# Reading a nanobody interface on holo-[acyl-carrier-protein] synthase

The target is holo-[acyl-carrier-protein] synthase from the Terrabacteria group, an enzyme that attaches phosphopantetheine to acyl carrier protein. The site is largely helical, with aromatic and aliphatic side chains bordered by arginines.

Target sequence: MEVGIDVIEIDRIQQTLERFGDRFLRRVYTERERERYGRRPAELAARFAAKEAVMKALGTGVRGIRWRDIEVLPNRRGKPIVVLHDTAAARAAHLGLTHFSISLTHSRSVAMAVVVATKRAPMDGEADGS

Starting nanobody sequence: EVQLVESGGGVVQPGGSLRLSCAASGFTFDFYIDYWYRQAAGIERELIAAIDIFGDTNYVDSVKGRFTISRDNSENTMYLQMNSLRAEDTGLYYCARKLLLVSLPDGGDIIIWGQGTLVTVSS

This is the structural model for those sequences.
Amino acid sequence: MEVGIDVIEIDRIQQTLERFGDRFLRRVYTERERERYGRRPAELAARFAAKEAVMKALGTGVRGIRWRDIEVLPNRRGKPIVVLHDTAAARAAHLGLTHFSISLTHSRSVAMAVVVATKRAPMDGEADGS
Amino acid sequence: EVQLVESGGGVVQPGGSLRLSCAASGFTFDFYIDYWYRQAAGIERELIAAIDIFGDTNYVDSVKGRFTISRDNSENTMYLQMNSLRAEDTGLYYCARKLLLVSLPDGGDIIIWGQGTLVTVSS
């Protein structure tokens, strides 16, 4: 089991949006995330914190993982779901991490995310023959 | 661990040129601003040049037209080309990297500093 947590000031996201505009959004967020959240700084901040929390769960110092390789979208009930792409997916597979649970929240000034990544072992029904 | 290491400092005559390098290692984030600062003896460290992640540059007036900041992402190295050097350019030159979108627990900025490289402009 691996755990990641991250917090970010919402106004850091706003300041970065003011400075770089759409170039920032395209660098950090997938097209689907931009379509849903591109005008909502608190939601952008929460998804950024989620991406950082996932990176922490995959290990500090991992090279080649981009924020866009970690996508956070709602399921049909609105629950945030993590989808991994490219190098993030490869890192998770290397670590044997197959299931990611995430929770997001924010106040007026900060956004926070927590991630629990787990391995799924084969069911015990056949394991004692090993 | 993250690290910045400057090189290329030395002694040069007025009107001469130097190219400083700043090698970055251990960084996993790619959203940052890189800076060159300098510090003359007895004076506070001053910002002289900046380059952001998109390659946009800024300079203080005293170095505009003489200094050029650049970055080679394939070598993970930032440069400062210094031309038309003057005695007042003498000092300790530092590179720094400000990480964007991450902060200290109190909301403060995260800035990684190099150790500095000495530039002396003298006859």

The structures and binding effects described here are inferred by computation, not observed in experiments. Numbering runs sequentially along each chain, without an antibody scheme. Each variant is made from, and compared with, the best design so far, called the working design.

## CDR3 beside target Arg12 and the neighboring strand

With alanine in place of Asp109 in the binder's CDR3, predicted binding is about the same. Aspartate forms a salt bridge with target Arg12, which alanine hardly reaches. The charge pair appears dispensable in this setting, but removing it brings no gain, so Asp109 stays.

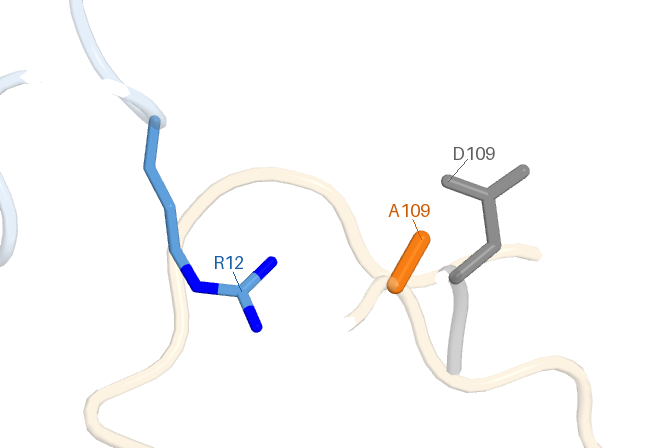
Alanine in place of Asp109 near target Arg12, with the old side chain overlaid in gray, the new one in orange and the target in blue. Dashes in these pictures mark polar contacts in a single prediction; the text follows the consensus of the predictions, so the two can differ.

Leucine in place of Pro105 makes computed binding go up. Proline has no lasting contact, whereas leucine lies against target Ile5, Asp6 and Val7, plausibly burying more surface. Elsewhere, binder Asp30 gains a hydrogen bond to target Trp67, and a backbone hydrogen bond to target Arg12 passes from binder Gly107 to Val102. This becomes the working design.

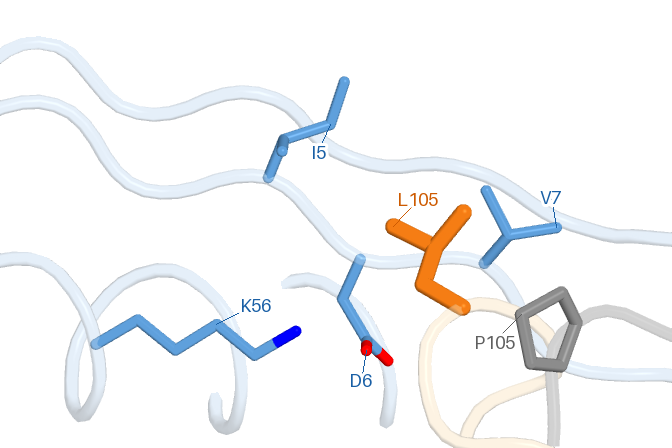
Leucine in place of Pro105, with target Ile5, Asp6, Val7 and Lys56.

Asparagine in place of Ser103 is expected to hurt. The binder's serine hydrogen-bonds to both target Asp6 and the backbone of target Val7, while asparagine keeps only the Asp6 bond. Its longer amide probably fits poorly where a small hydroxyl reaches both partners.

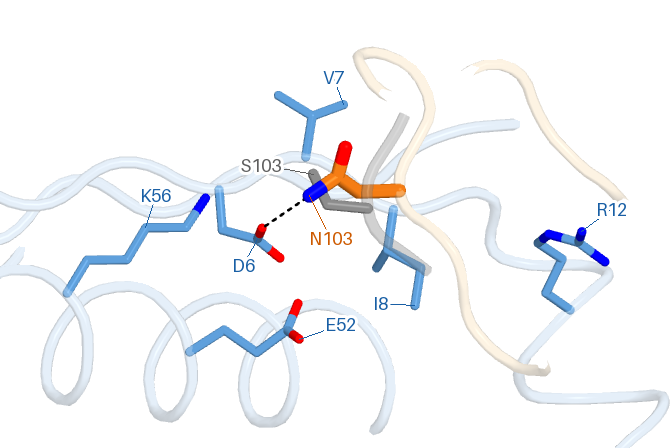
Asparagine in place of Ser103, with target Asp6, Val7 and their neighbors.

For leucine in place of Ser103, the predicted effect is negative. Leucine touches target Val7 but cannot make either side-chain hydrogen bond, and binder Leu104 loses its backbone pairing with Val7. Both replacements suggest that a small polar group suits this position, and serine is retained.

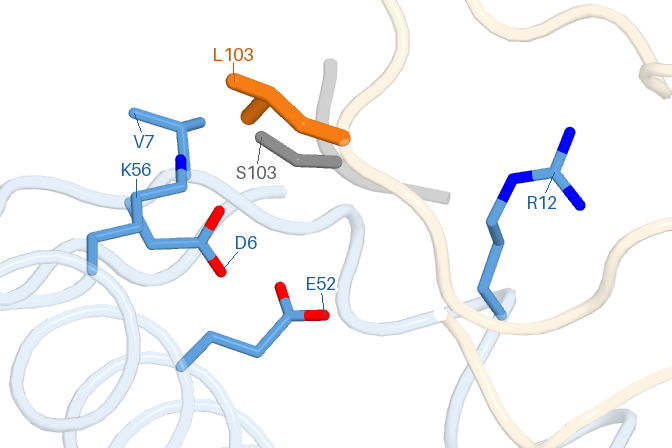
Leucine in place of Ser103, with target Asp6, Val7, Arg12, Glu52 and Lys56.

Combining glutamate in place of Thr28 in CDR1 with tryptophan in place of Leu101 in CDR3 sends computed binding sharply down. Thr28 only grazes target Val62 and Arg63, but Leu101 nests among target Ile8, Arg12, Ile13, Thr16, Phe24 and Phe48. The variant cannot be placed reliably on the target. Tryptophan may overfill this pocket, although its effect cannot be separated from the glutamate's.

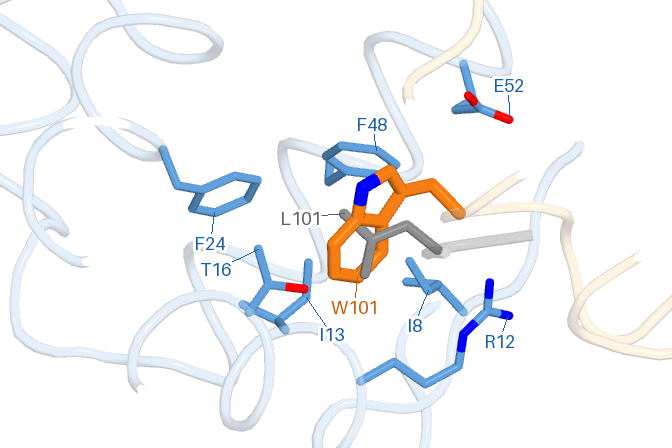
Tryptophan in place of Leu101, with target residues including Ile13, Thr16, Phe24 and Phe48.

With isoleucine in place of Leu105, predicted binding is weaker. Of the leucine's target partners, Ile5 remains while Asp6 and Val7 are lost, and a new contact between binder Thr28 and target Arg63 does not compensate. Isoleucine is the same size but branches nearer the backbone, so shape is the likely difference.

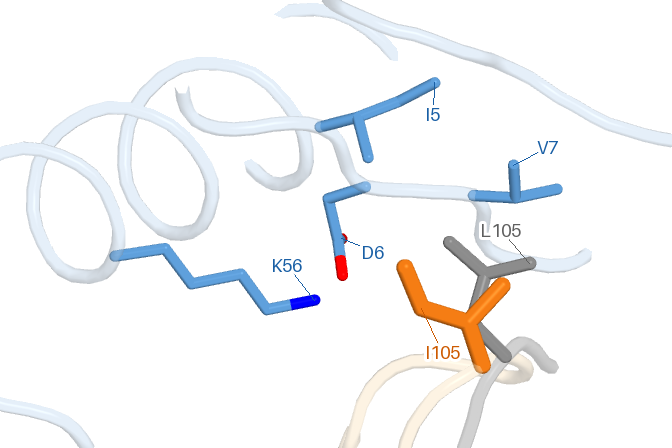
Isoleucine in place of Leu105, with target Ile5, Asp6, Val7 and Lys56.

Valine in place of Leu105 is predicted to destabilize the complex. This shorter side chain, also branched near the backbone, merely brushes target Asp6, Val7 and Lys56. In this arrangement of the loop, leucine seems to reach the target better than either relative, and it remains in the working design.

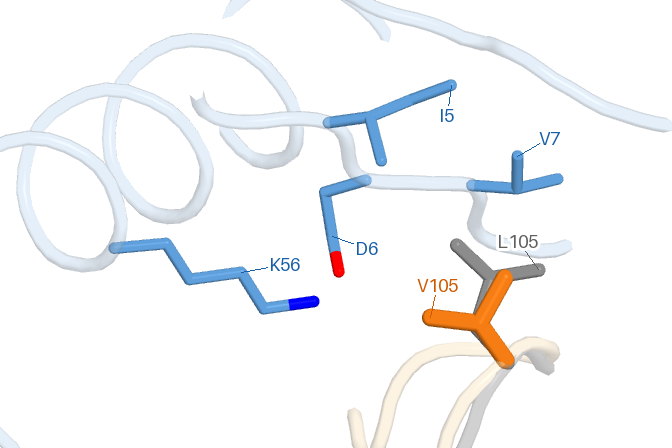
Valine in place of Leu105, with target Ile5, Asp6, Val7 and Lys56.

## CDR1 and CDR3 around target Phe48 and Glu52

Leucine in place of Phe31, together with arginine in place of Val102, is expected to help. In CDR1, the smaller leucine keeps the phenylalanine's contacts with target Arg27, Phe48 and Trp67 but gives up Phe24 and Val28. In CDR3, arginine makes the same backbone hydrogen bond to target Arg12 as valine. Binder Asp30 gains a backbone hydrogen bond to target Arg27 and CDR2 gains contacts with target Phe20 and Phe24, while binder Ser103 loses its bond to target Val7. The benefit may come from this wider resettling, and neither replacement can be credited alone. Both are carried forward.

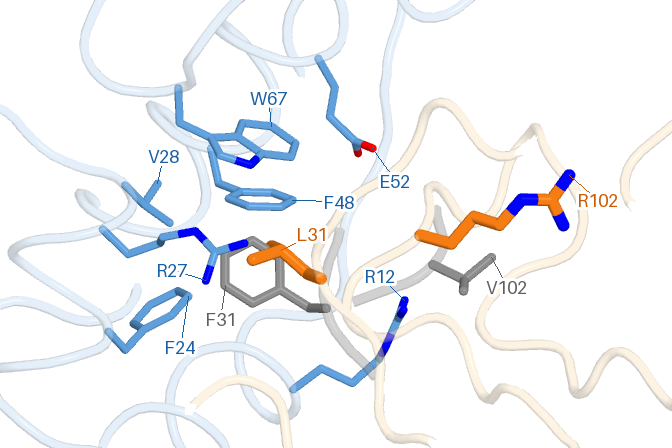
Leucine in place of Phe31 and arginine in place of Val102, with target residues including Arg12, Arg27, Phe48, Glu52 and Trp67.

Proline in place of Leu105 makes predicted binding stronger. The leucine's contacts with target Ile5, Asp6 and Val7 disappear, as does the hydrogen bond from binder Ser103 to Asp6. In exchange, binder Arg102 forms a salt bridge with target Glu52, and binder Phe29 meets target Phe48. Proline makes no persistent contact itself, but may shape the loop so that the arginine finds its partner. That option is absent with valine at 102, which could explain why the preference at 105 reverses. Proline returns to the working design.

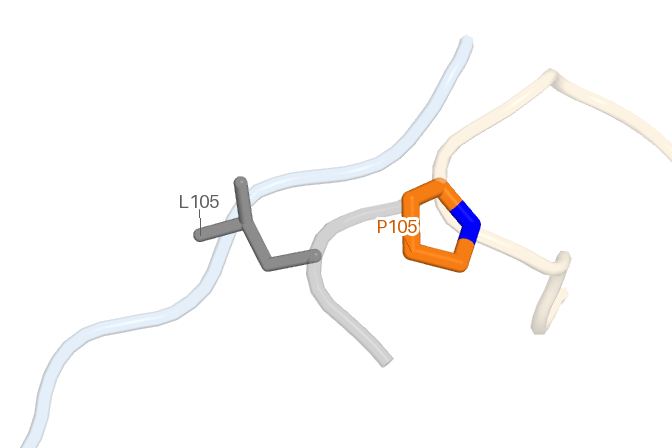
Proline in place of Leu105, with the old binder overlaid on the new pose and no target residue near enough to draw.

## The helical face and its bordering arginines

Glutamate in place of Phe54 in CDR2 has a strongly negative predicted effect. The phenylalanine ring rests against target Phe20, Arg23 and Arg27, and with glutamate no dependable bound arrangement emerges. An acid might look well matched to those arginines, but it apparently cannot substitute for a broad nonpolar ring. Phe54 stays.

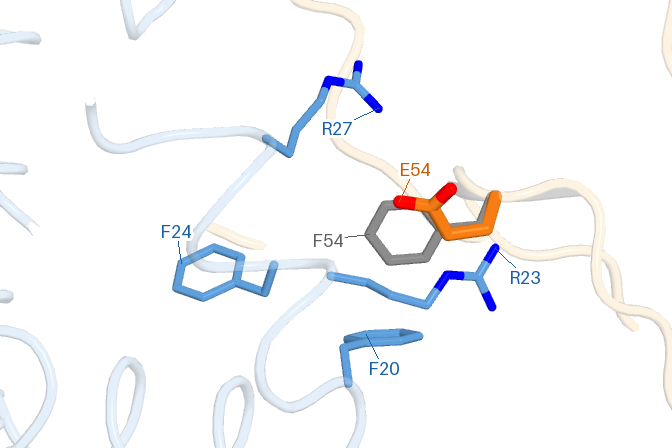
Glutamate in place of Phe54, overlaid on the working design's pose beside target Phe20, Arg23, Phe24 and Arg27.

With glutamine in place of Gly26 in CDR1, computed binding goes down. Neither residue holds a contact with the target, yet the binder shifts. Its Phe29 leaves target Phe48 and Trp67 for Met55 and Lys56, and its Asp30 loses the backbone bond to target Arg27. Glycine, which is kept, may permit a loop shape that glutamine disfavors.

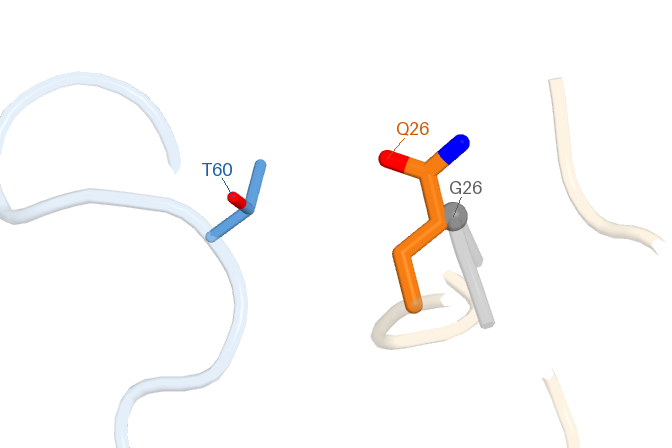
Glutamine in place of Gly26 near target Thr60, with the old binder overlaid on the new pose.

Threonine in place of Asp56 plus phenylalanine in place of Leu101 is predicted to destabilize the complex greatly. In CDR2, threonine cannot maintain the salt bridge to target Arg23. Phenylalanine meets the same pocket residues as leucine, but CDR1 loses contacts with target Phe48 and Arg27. The lost charge, the added bulk or both could be responsible, and neither replacement is kept.

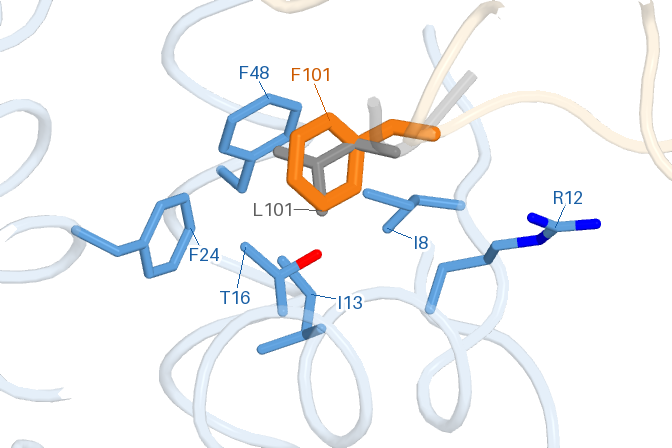
Phenylalanine in place of Leu101, with target Ile8, Arg12, Ile13, Thr16, Phe24 and Phe48.

Tryptophan in place of both Leu100 and Leu101 leaves predicted binding far weaker. The leucines cover target Phe20 and fill the adjacent pocket, respectively, whereas the variant has no trustworthy docked position. Crowding by the large rings is a reasonable guess, though there are no new contacts to check it against.

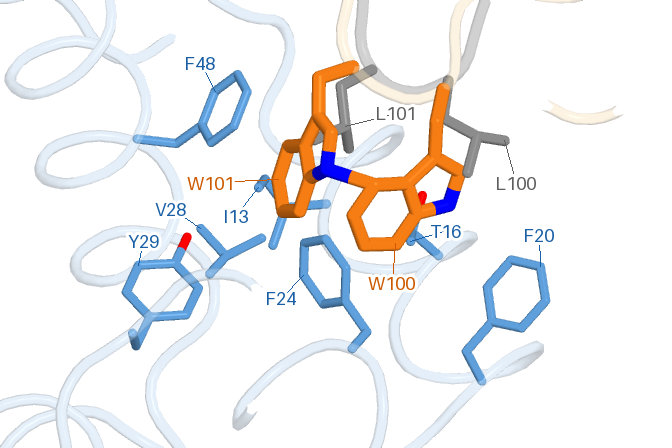
Tryptophans in place of Leu100 and Leu101, overlaid on the working design's pose near target Ile13, Phe20, Phe24 and Phe48.

Glutamine in place of Asp109 is expected to hurt considerably. The salt bridge with target Arg12 gives way to a glancing contact. Alanine loses the same bridge in the starting design without a predicted cost, so that loss alone does not explain the result. The bridge may matter more in the present design, or glutamine may carry its own penalty. Aspartate stays.

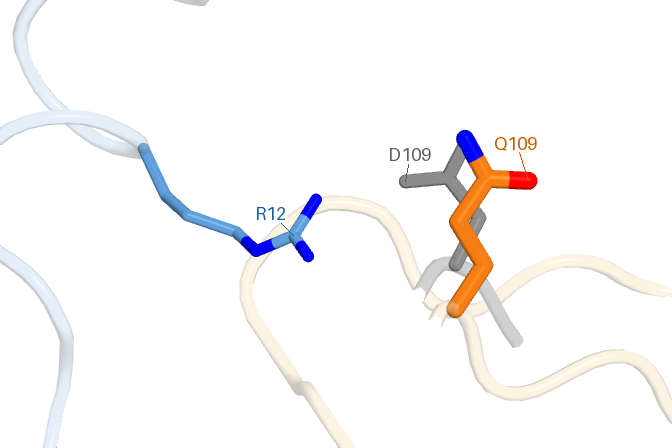
Glutamine in place of Asp109, with target Arg12.

With methionine in place of both Asp52 and Leu101, computed binding drops steeply. In CDR2, Asp52 lies against target Phe20, while methionine only skims Arg19 and Phe20. Met101 stays in the pocket but loses target Thr16, and binder Asp30 loses its salt bridge and backbone bond to target Arg27. The flexible side chains may fit less snugly, but their effects cannot be told apart, and both are discarded.

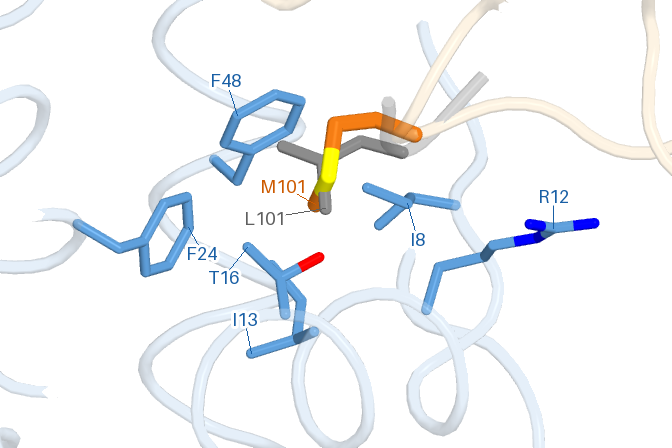
Methionine in place of Leu101, with target Ile8, Arg12, Ile13, Thr16, Phe24 and Phe48.

For threonine in place of Leu100, the predicted effect is large and negative. Contact with target Phe20 is exchanged for a backbone hydrogen bond to target Arg12. The binder shifts, and CDR1 loses contact with target Phe48 as well as hydrogen bonds to Arg27 and Trp67. Leucine's nonpolar cover over Phe20 probably helps seat the whole nanobody, and it is retained.

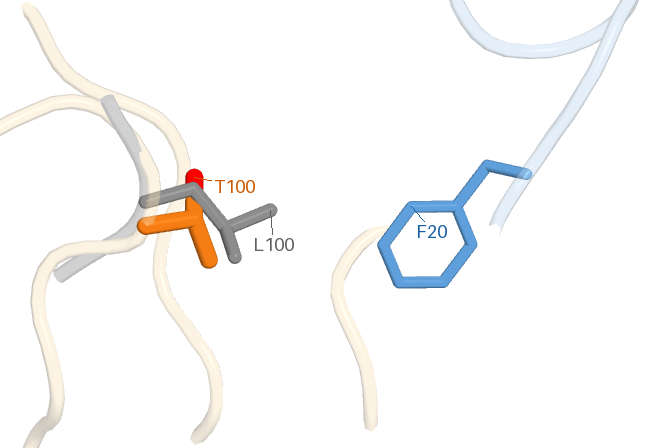
Threonine in place of Leu100, with target Phe20.

## The whole interface

The best design overall carries leucine in place of Phe31 and arginine in place of Val102, with proline at 105 as in the start. Its predicted binding is far stronger than the starting design's, and its interface is modelled with confidence.

Final nanobody sequence: EVQLVESGGGVVQPGGSLRLSCAASGFTFDLYIDYWYRQAAGIERELIAAIDIFGDTNYVDSVKGRFTISRDNSENTMYLQMNSLRAEDTGLYYCARKLLLRSLPDGGDIIIWGQGTLVTVSS

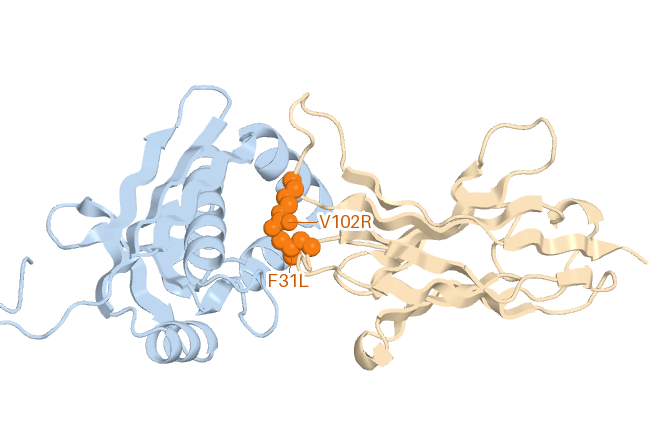
The final complex, with the target pale blue, the binder pale orange, and the changed side chains Leu31 and Arg102 as orange spheres.

The predictions favor a nonpolar center of well-matched size. Binder Leu101 fills the pocket around target Ile13, Phe24 and Phe48, binder Leu100 and Phe54 cover target Phe20, and binder Phe29 and Leu31 meet target Phe48 and Trp67.

Around that center, the favored design pairs opposite charges. Binder Asp30, Asp56 and Asp109 face target Arg27, Arg23 and Arg12, respectively, and binder Arg102 faces target Glu52. In the loops, the predictions prefer glycine at 26 and, where tested, serine at 103. Position 105 depends on context, with proline preferred once Leu31 and Arg102 are present.

The predictions argue against glutamate at 54, threonine at 100 and glutamine at 109, and against changes that draw CDR1 away from target Phe48. Aromatic residues or methionine at 101 also look risky, although each is tested only alongside another replacement.